Tuning an antibody Fv against a cyanobacterial HPt domain, one mutation at a time

The target here is an HPt domain-containing protein from Cyanophyceae, possibly just one domain of a longer chain. HPt domains are known for passing phosphate along signaling relays by way of a histidine.

Target sequence: MIEDEELRSLYKIAGEEHLQNLEAGLLHLEKDPHDLQRLQEVLREAHTLKGDSRMLGVNDVEALTHQIEHILGQLKEDDTVLQNGMSDRLYQGLDAIRQLVKEAIMALKTR

The binder is an antibody Fv, a heavy-chain and a light-chain variable domain, numbered straight through along each chain as shown.

Starting design: VH: EVQLVESGGGLVQPGGSLRLSCAASGFTLSDHVMVWVRQAPGKGLEWVAFIFISPSLTYYADTMKGRFTISRDNSKNTLYLQMNSLRAEDTAVYYCTRLRVDEDDEEVWGQGTLVTVSS VL: DIQMTQSPSSLSASVGDRVTITCSASSSVDYLYWYQQKPGKSPKPWIYRASNLASGVPSRFSGSGSGTDFTLTISSLQPEDFATYYCQHLAATYATFGQGTKVEIK

Everything below, structures and outcomes alike, is computed rather than measured, so real experiments could disagree.

The starting design sits mostly on the target's helices, and the heavy chain does most of the work. Its CDR-H2 loop lies across the site: Phe52 covers target Asp52, Met55 and Leu56, Ile53 rests on His47, Thr48 and Gly51, Ser54 hydrogen-bonds to His18 and Asp52, and Leu57 reaches Leu10 and Tyr11. Target Met55 is a greasy hub, touched by heavy-chain Val33, Phe50, Phe52 and Leu99 and by light-chain Leu90. Charge matters too: heavy-chain Asp102 pairs with target Lys50, while light-chain Arg49 sits near target Arg54, positive facing positive. Each mutant below changes the working design, meaning the best one so far.

Light-chain alanine 92 to glycine, against the target: no effect predicted. This CDR-L3 residue rests its small methyl group on target Leu56. Glycine has no side chain and only grazes Leu7, Met55 and Leu56. The methyl was probably contributing little, since so small a group buries little surface. The working design keeps Ala92.

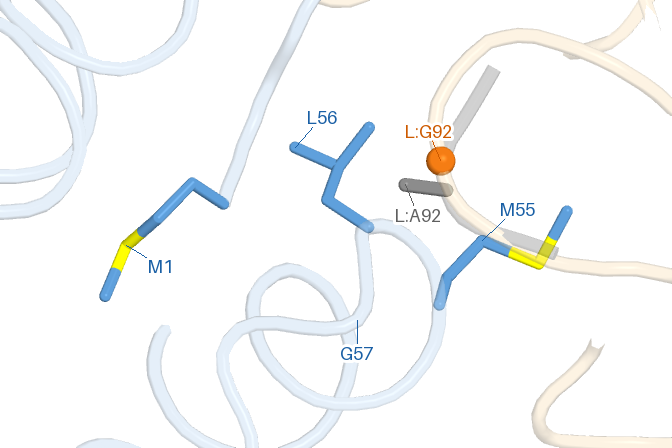
Light-chain alanine 92 to glycine, with the old side chain in gray, the new one in orange and target residues, including Met55 and Leu56, in blue. Here and below, any dashes link polar atoms that lie close in one sampled model; the text counts only contacts that most of the models share.

The heavy-chain aspartate 31 to asparagine mutant is likely to bind the target about as well as the working design. In CDR-H1, the backbone of Asp31 hydrogen-bonds to target His47. Asn31 keeps that bond and adds another to target Arg44. Asparagine is polar but uncharged, so the added bond may simply make up for a lost attraction between aspartate and the positive Arg44. Asp31 stays.

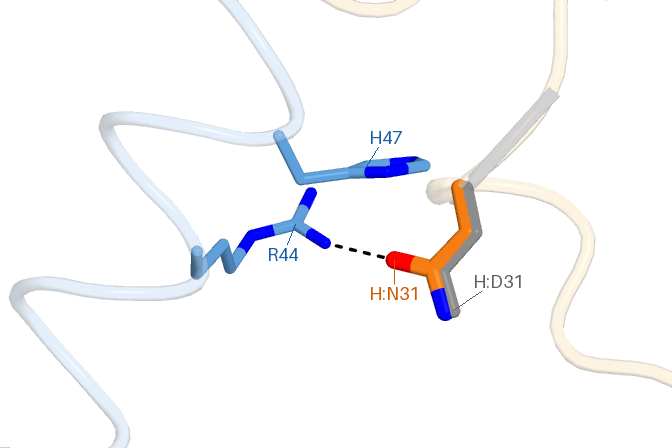
Heavy-chain aspartate 31 to asparagine, shown with target Arg44 and His47.

With heavy-chain serine 56 changed to alanine, the complex is predicted to hold together as before. Ser56 is in CDR-H2 but at its margin, brushing target Leu10 and Ala14. Alanine drops the hydroxyl and still brushes Leu10. That hydroxyl had no hydrogen bond to the target, which probably explains why it isn't missed. Ser56 is retained.

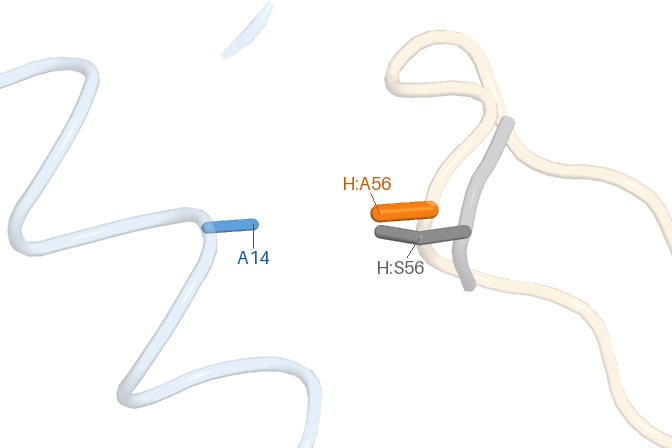
Heavy-chain serine 56 to alanine, shown with target Ala14.

If light-chain leucine 90 to phenylalanine goes ahead, the working design is expected to be matched, not beaten. Leu90, in CDR-L3, packs against target Met55, and so does Phe90. Around it, heavy-chain Val101 gains contact with Met55, while heavy-chain Phe50 loses its own and Asp102 loses its salt bridge with Lys50. Swapping one greasy side chain for another likely preserves the main contact. The design goes on with Leu90.

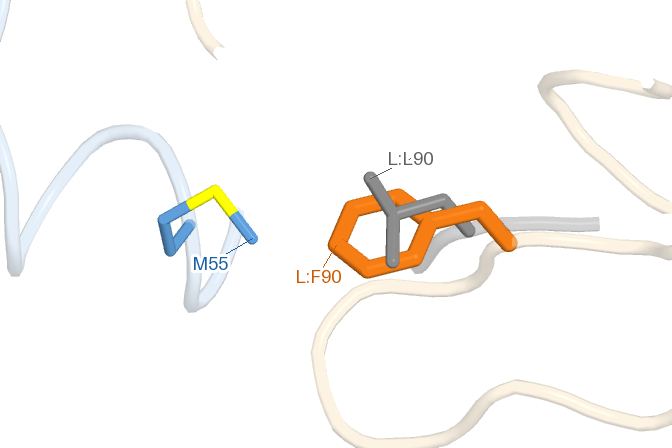
Light-chain leucine 90 to phenylalanine, shown with target Met55.

Think of light-chain leucine 90 to tryptophan as a neutral mutation for predicted binding. The far larger aromatic still packs on target Met55, but neighboring light-chain Ala92 loses its contact with Leu56. Met55 seems to accept a flat ring or a branched chain equally, as both are hydrophobic. Leu90 remains in place.

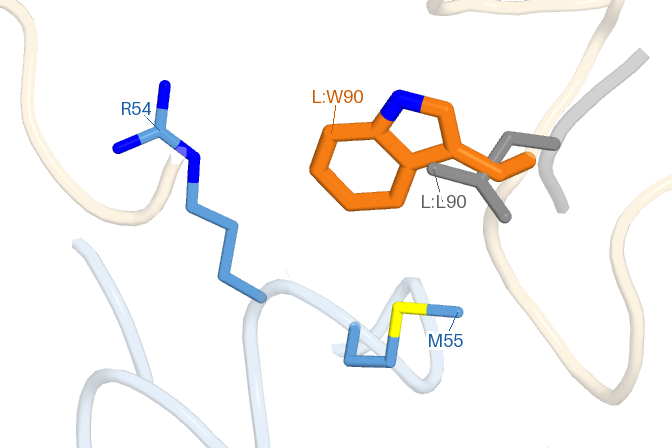
Light-chain leucine 90 to tryptophan, shown with target Arg54 and Met55.

Heavy-chain phenylalanine 52 to leucine, against the target: favorable, by prediction, and plainly so. Phe52 sits in the middle of CDR-H2 on target Asp52, Met55 and Leu56. Leu52 covers the same three residues with a smaller, flexible, non-aromatic side chain. Heavy-chain Tyr59 loses its hydrogen bond to Asp4 along the way. The contact list doesn't explain the gain; perhaps leucine's shape simply suits this greasy patch better. Leu52 is carried forward into the working design.

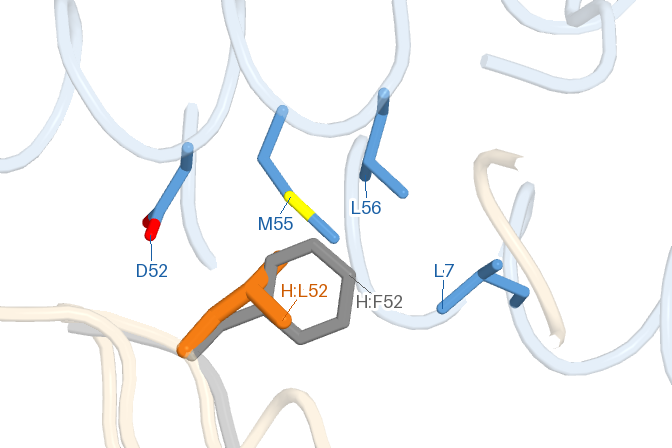
Heavy-chain phenylalanine 52 to leucine, shown with target Leu7, Asp52, Met55 and Leu56.

The heavy-chain leucine 52 to isoleucine mutant is likely to bind the target far less avidly than the working design. Ile52 still touches Asp52 and Met55 but loses Leu56, and the whole modeled pose shifts. Heavy-chain Ile53 comes off His47, Leu57 comes off Tyr11, and the backbone bond from Ser30 to Arg44 goes. New contacts appear as well, including a Tyr59 hydrogen bond to Asp4, without rescuing the prediction. Isoleucine is as greasy as leucine, so the likely culprit is its different branching. Leu52 stays.

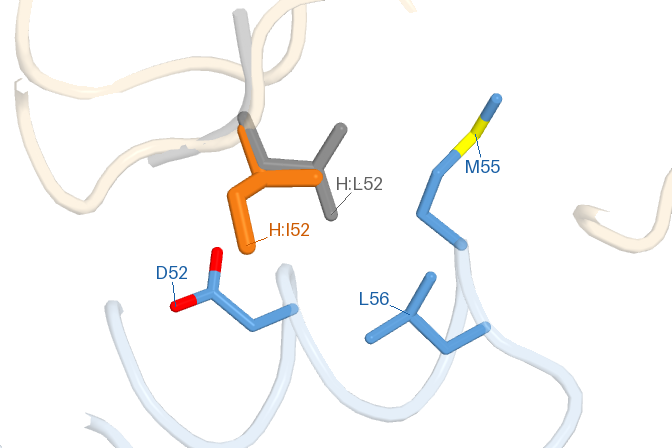
Heavy-chain leucine 52 to isoleucine, shown with target Asp52, Met55 and Leu56.

Owing to light-chain tyrosine 31 to arginine, the complex is predicted to strengthen, again by a plain margin. Tyr31, in CDR-L1, has no steady contact with the target. The longer Arg31 side chain hydrogen-bonds to the target's backbone at Arg54 and Met55. Heavy-chain Val101 also gains contact with Met55, while Leu57 lets go of Ala14. The new bonds are the likeliest reason: an idle position now has a job. Arg31 joins Leu52 in the working design.

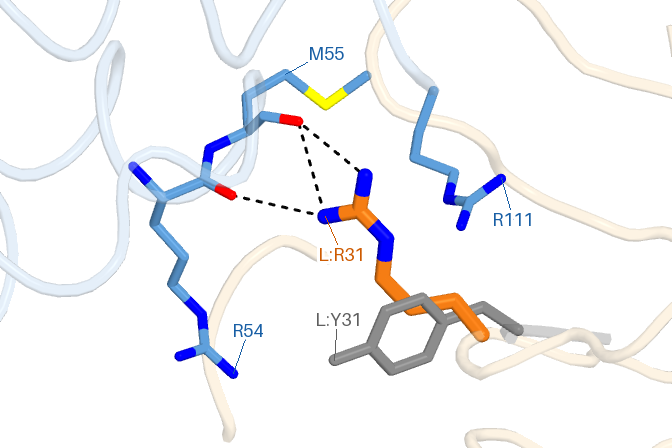
Light-chain tyrosine 31 to arginine, shown with target Arg54, Met55 and Arg111.

If light-chain threonine 93 to serine goes ahead, the working design is expected to be matched as a binder of the target. Thr93, in CDR-L3, packs on target Leu7. Serine lacks threonine's methyl group and only skims Asp4 and Leu7, while heavy-chain Leu57 regains Ala14. The lost methyl is a small piece of greasy surface, probably too small to matter much here. Thr93 is kept.

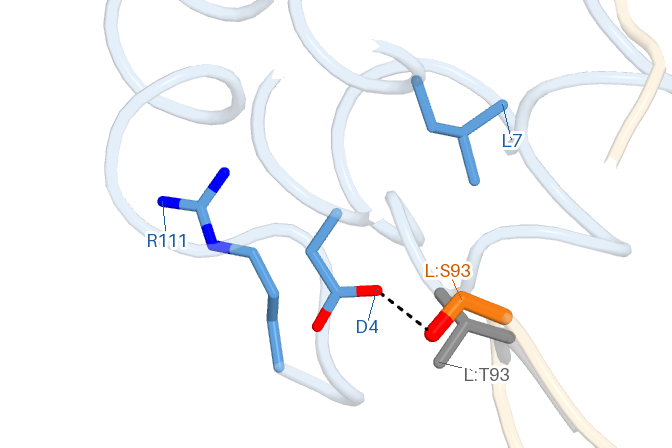
Light-chain threonine 93 to serine, shown with target Asp4, Leu7 and Arg111.

Think of heavy-chain leucine 57 to isoleucine as a neutral mutation for predicted binding. This CDR-H2 residue packs on target Leu10, Tyr11 and Asp52. Ile57 holds all three and adds Ala14, and nearby Tyr59 regains its contact and hydrogen bond with Asp4. Those extras don't show up as a predicted gain, and the contacts don't say why. The two side chains are equal in size and greasiness, which fits the tie. Leu57 stays.

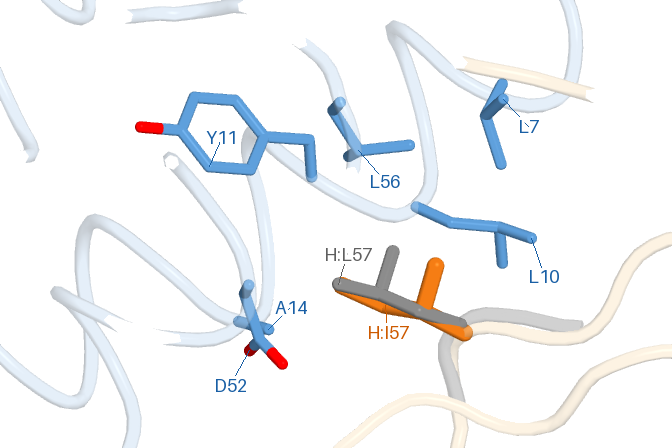
Heavy-chain leucine 57 to isoleucine, shown with target residues including Leu10, Tyr11, Ala14 and Asp52.

Heavy-chain glutamate 103 to aspartate, against the target: no effect predicted. Glu103 is in CDR-H3 but has no steady contact with the target. Aspartate, one carbon shorter, makes only a glancing touch on Arg54. The negative charge is the same in both, so little has really changed. Glu103 remains.

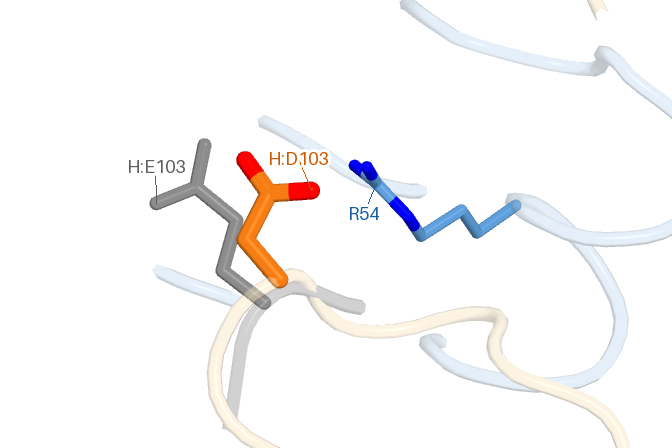
Heavy-chain glutamate 103 to aspartate, shown with target Arg54.

The heavy-chain isoleucine 53 to tyrosine mutant is likely to bind the target less avidly than the working design. Ile53, in CDR-H2, packs on His47, Thr48 and Gly51, and its backbone hydrogen-bonds to Asp52. Tyr53 keeps all of that and even packs on Asp52, so the contacts don't explain the drop. Tyrosine's bulk may carry a cost that a contact list can't show. Ile53 is retained.

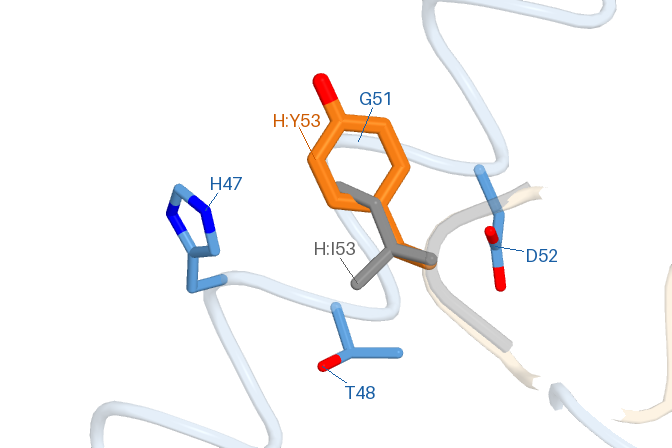
Heavy-chain isoleucine 53 to tyrosine, shown with target His47, Thr48, Gly51 and Asp52.

Owing to heavy-chain leucine 52 to phenylalanine, the complex is predicted to weaken. This puts back the starting design's side chain, now with light-chain Arg31 present. Phe52 covers the same Asp52, Met55 and Leu56, and Tyr59 regains both its packing and its hydrogen bond on Asp4. The result mirrors the earlier swap: leucine is preferred here with either residue at light-chain 31, though the contacts still don't show why. Leu52 stays.

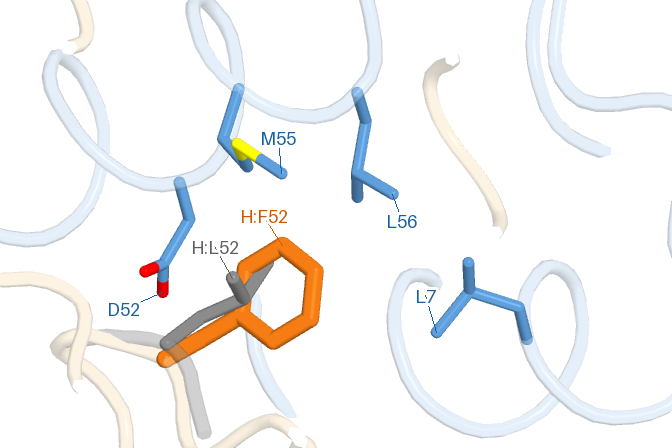
Heavy-chain leucine 52 to phenylalanine, shown with target Leu7, Asp52, Met55 and Leu56.

If heavy-chain isoleucine 53 to alanine goes ahead, the working design is expected to be much the better binder of the target. Ala53 merely grazes Thr48 and Asp52, losing the packing on His47 and Gly51 and the backbone bond to Asp52. The pose shifts: heavy-chain Asp31 loses its backbone bond to His47, and Leu52 comes off Met55 and Leu56. A few new contacts form around Ala14, His18 and Ile13. Alanine is probably too small to fill the space isoleucine occupied. Ile53 holds its place.

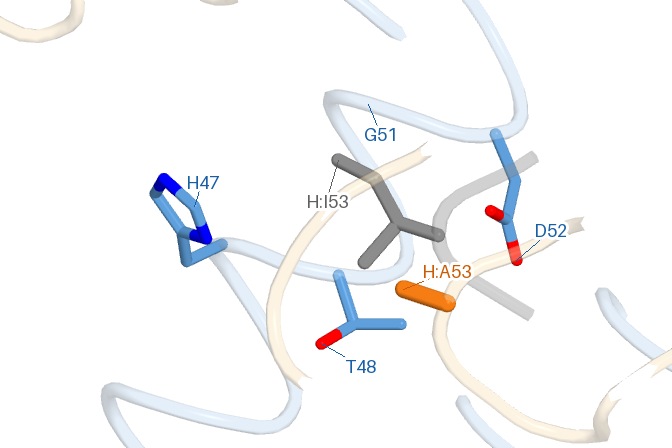
Heavy-chain isoleucine 53 to alanine, shown with target His47, Thr48, Gly51 and Asp52.

Think of heavy-chain threonine 58 to aspartate as a downgrade to predicted binding. Thr58, in CDR-H2, just grazes target Leu7, and Asp58 just grazes Leu10. Light-chain Thr93 picks up contact with Asp4. Such thin contacts don't settle the matter, but a negative charge has little to gain beside greasy leucines. Thr58 stays.

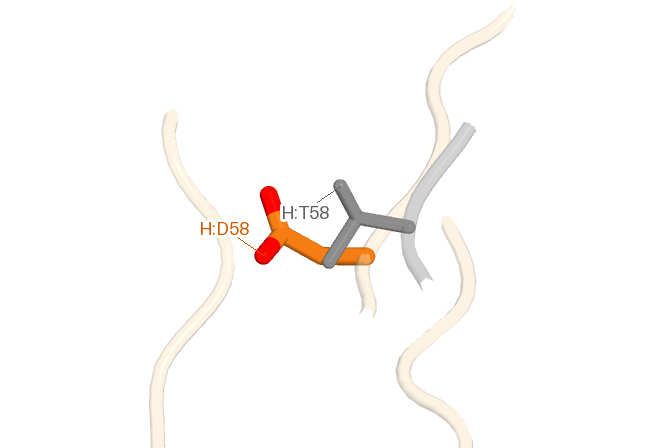
Heavy-chain threonine 58 to aspartate, where no target residue is close enough to be drawn.

Heavy-chain isoleucine 53 to leucine, against the target: no effect predicted. Leu53 packs on His47, Thr48 and Gly51 and keeps the backbone bond to Asp52, just as Ile53 does. The two side chains match in size and greasiness, so either seems to fill this spot. The design continues with Ile53.

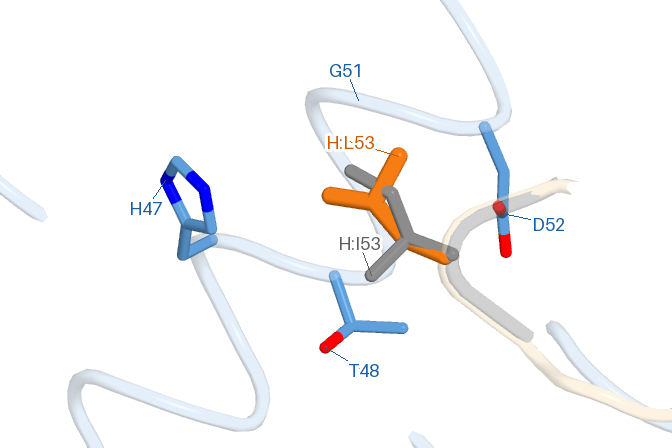
Heavy-chain isoleucine 53 to leucine, shown with target His47, Thr48, Gly51 and Asp52.

The heavy-chain aspartate 31 to alanine mutant is likely to bind the target about as well as the working design. Alanine removes the charged group, yet the bond to His47 survives because the backbone makes it. Taken with the asparagine result, this suggests the side chain here is largely dispensable. Asp31 is kept.

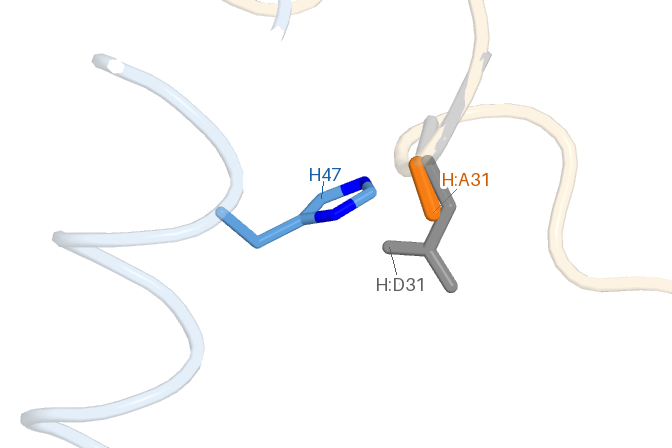
Heavy-chain aspartate 31 to alanine, shown with target His47.

Owing to heavy-chain serine 54 to proline, the complex is predicted to weaken severely. Ser54, in CDR-H2, hydrogen-bonds to target His18 and Asp52 through its side chain and to Asp52 again through its backbone. For Pro54 the modeling settles on no trustworthy arrangement, so there are no new contacts to read. Proline has no hydroxyl, so it can't replace the serine side chain's bonds, which is probably part of the damage. Ser54 stays.

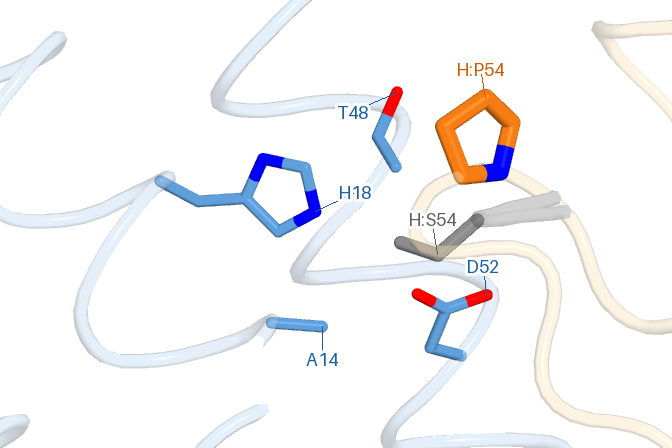
Heavy-chain serine 54 to proline, with the mutant laid onto the earlier design's pose, shown with target Ala14, His18, Thr48 and Asp52.

The best design overall is therefore the starting one with two mutations, heavy-chain phenylalanine 52 to leucine and light-chain tyrosine 31 to arginine. It is predicted to bind better than the start.

Final design: VH: EVQLVESGGGLVQPGGSLRLSCAASGFTLSDHVMVWVRQAPGKGLEWVAFILISPSLTYYADTMKGRFTISRDNSKNTLYLQMNSLRAEDTAVYYCTRLRVDEDDEEVWGQGTLVTVSS VL: DIQMTQSPSSLSASVGDRVTITCSASSSVDRLYWYQQKPGKSPKPWIYRASNLASGVPSRFSGSGSGTDFTLTISSLQPEDFATYYCQHLAATYATFGQGTKVEIK

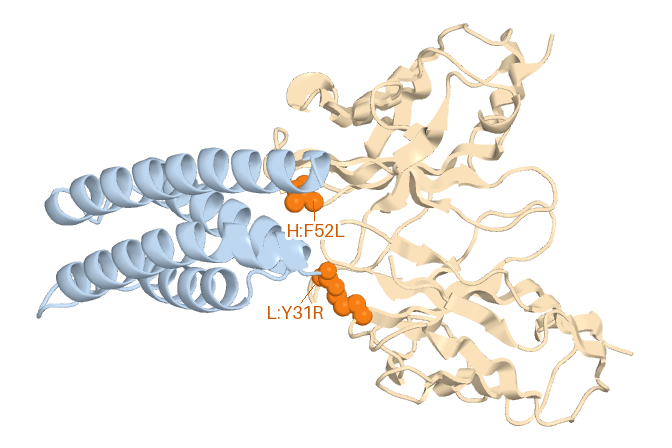
The whole final complex, target in pale blue and binder in pale orange, with the side chains that differ from the start as orange spheres.

What does this target want from a binder? The predictions favor a CDR-H2 loop that fits closely over the helix around Asp52, Met55 and Leu56. At heavy-chain 52 they favor leucine over phenylalanine, and strongly over isoleucine, so being greasy isn't enough; shape counts. At 53 they favor a mid-sized greasy side chain, isoleucine or leucine, with tyrosine worse and alanine far worse. At 54, keep serine for its bonds to His18 and Asp52, and avoid proline. Leucine and isoleucine look interchangeable at 57, and aspartate is best avoided at 58.

On the light chain, position 31 favors arginine over tyrosine, probably because it can reach the target's backbone at Arg54 and Met55. Position 90 needs something greasy against Met55, and leucine, phenylalanine and tryptophan all serve. Positions 92 and 93 tolerate trimming, as does the side chain at heavy-chain 31, where the backbone bond to His47 is the part that persists. Heavy-chain Val33, Phe50 and Leu99 also meet Met55, but they were never varied, so their importance is only presumed.

One more habit worth learning is not to count contacts as if they were votes. The Tyr59 hydrogen bond to Asp4 vanishes in one improved mutant and returns in mutants predicted to be neutral, worse and far worse.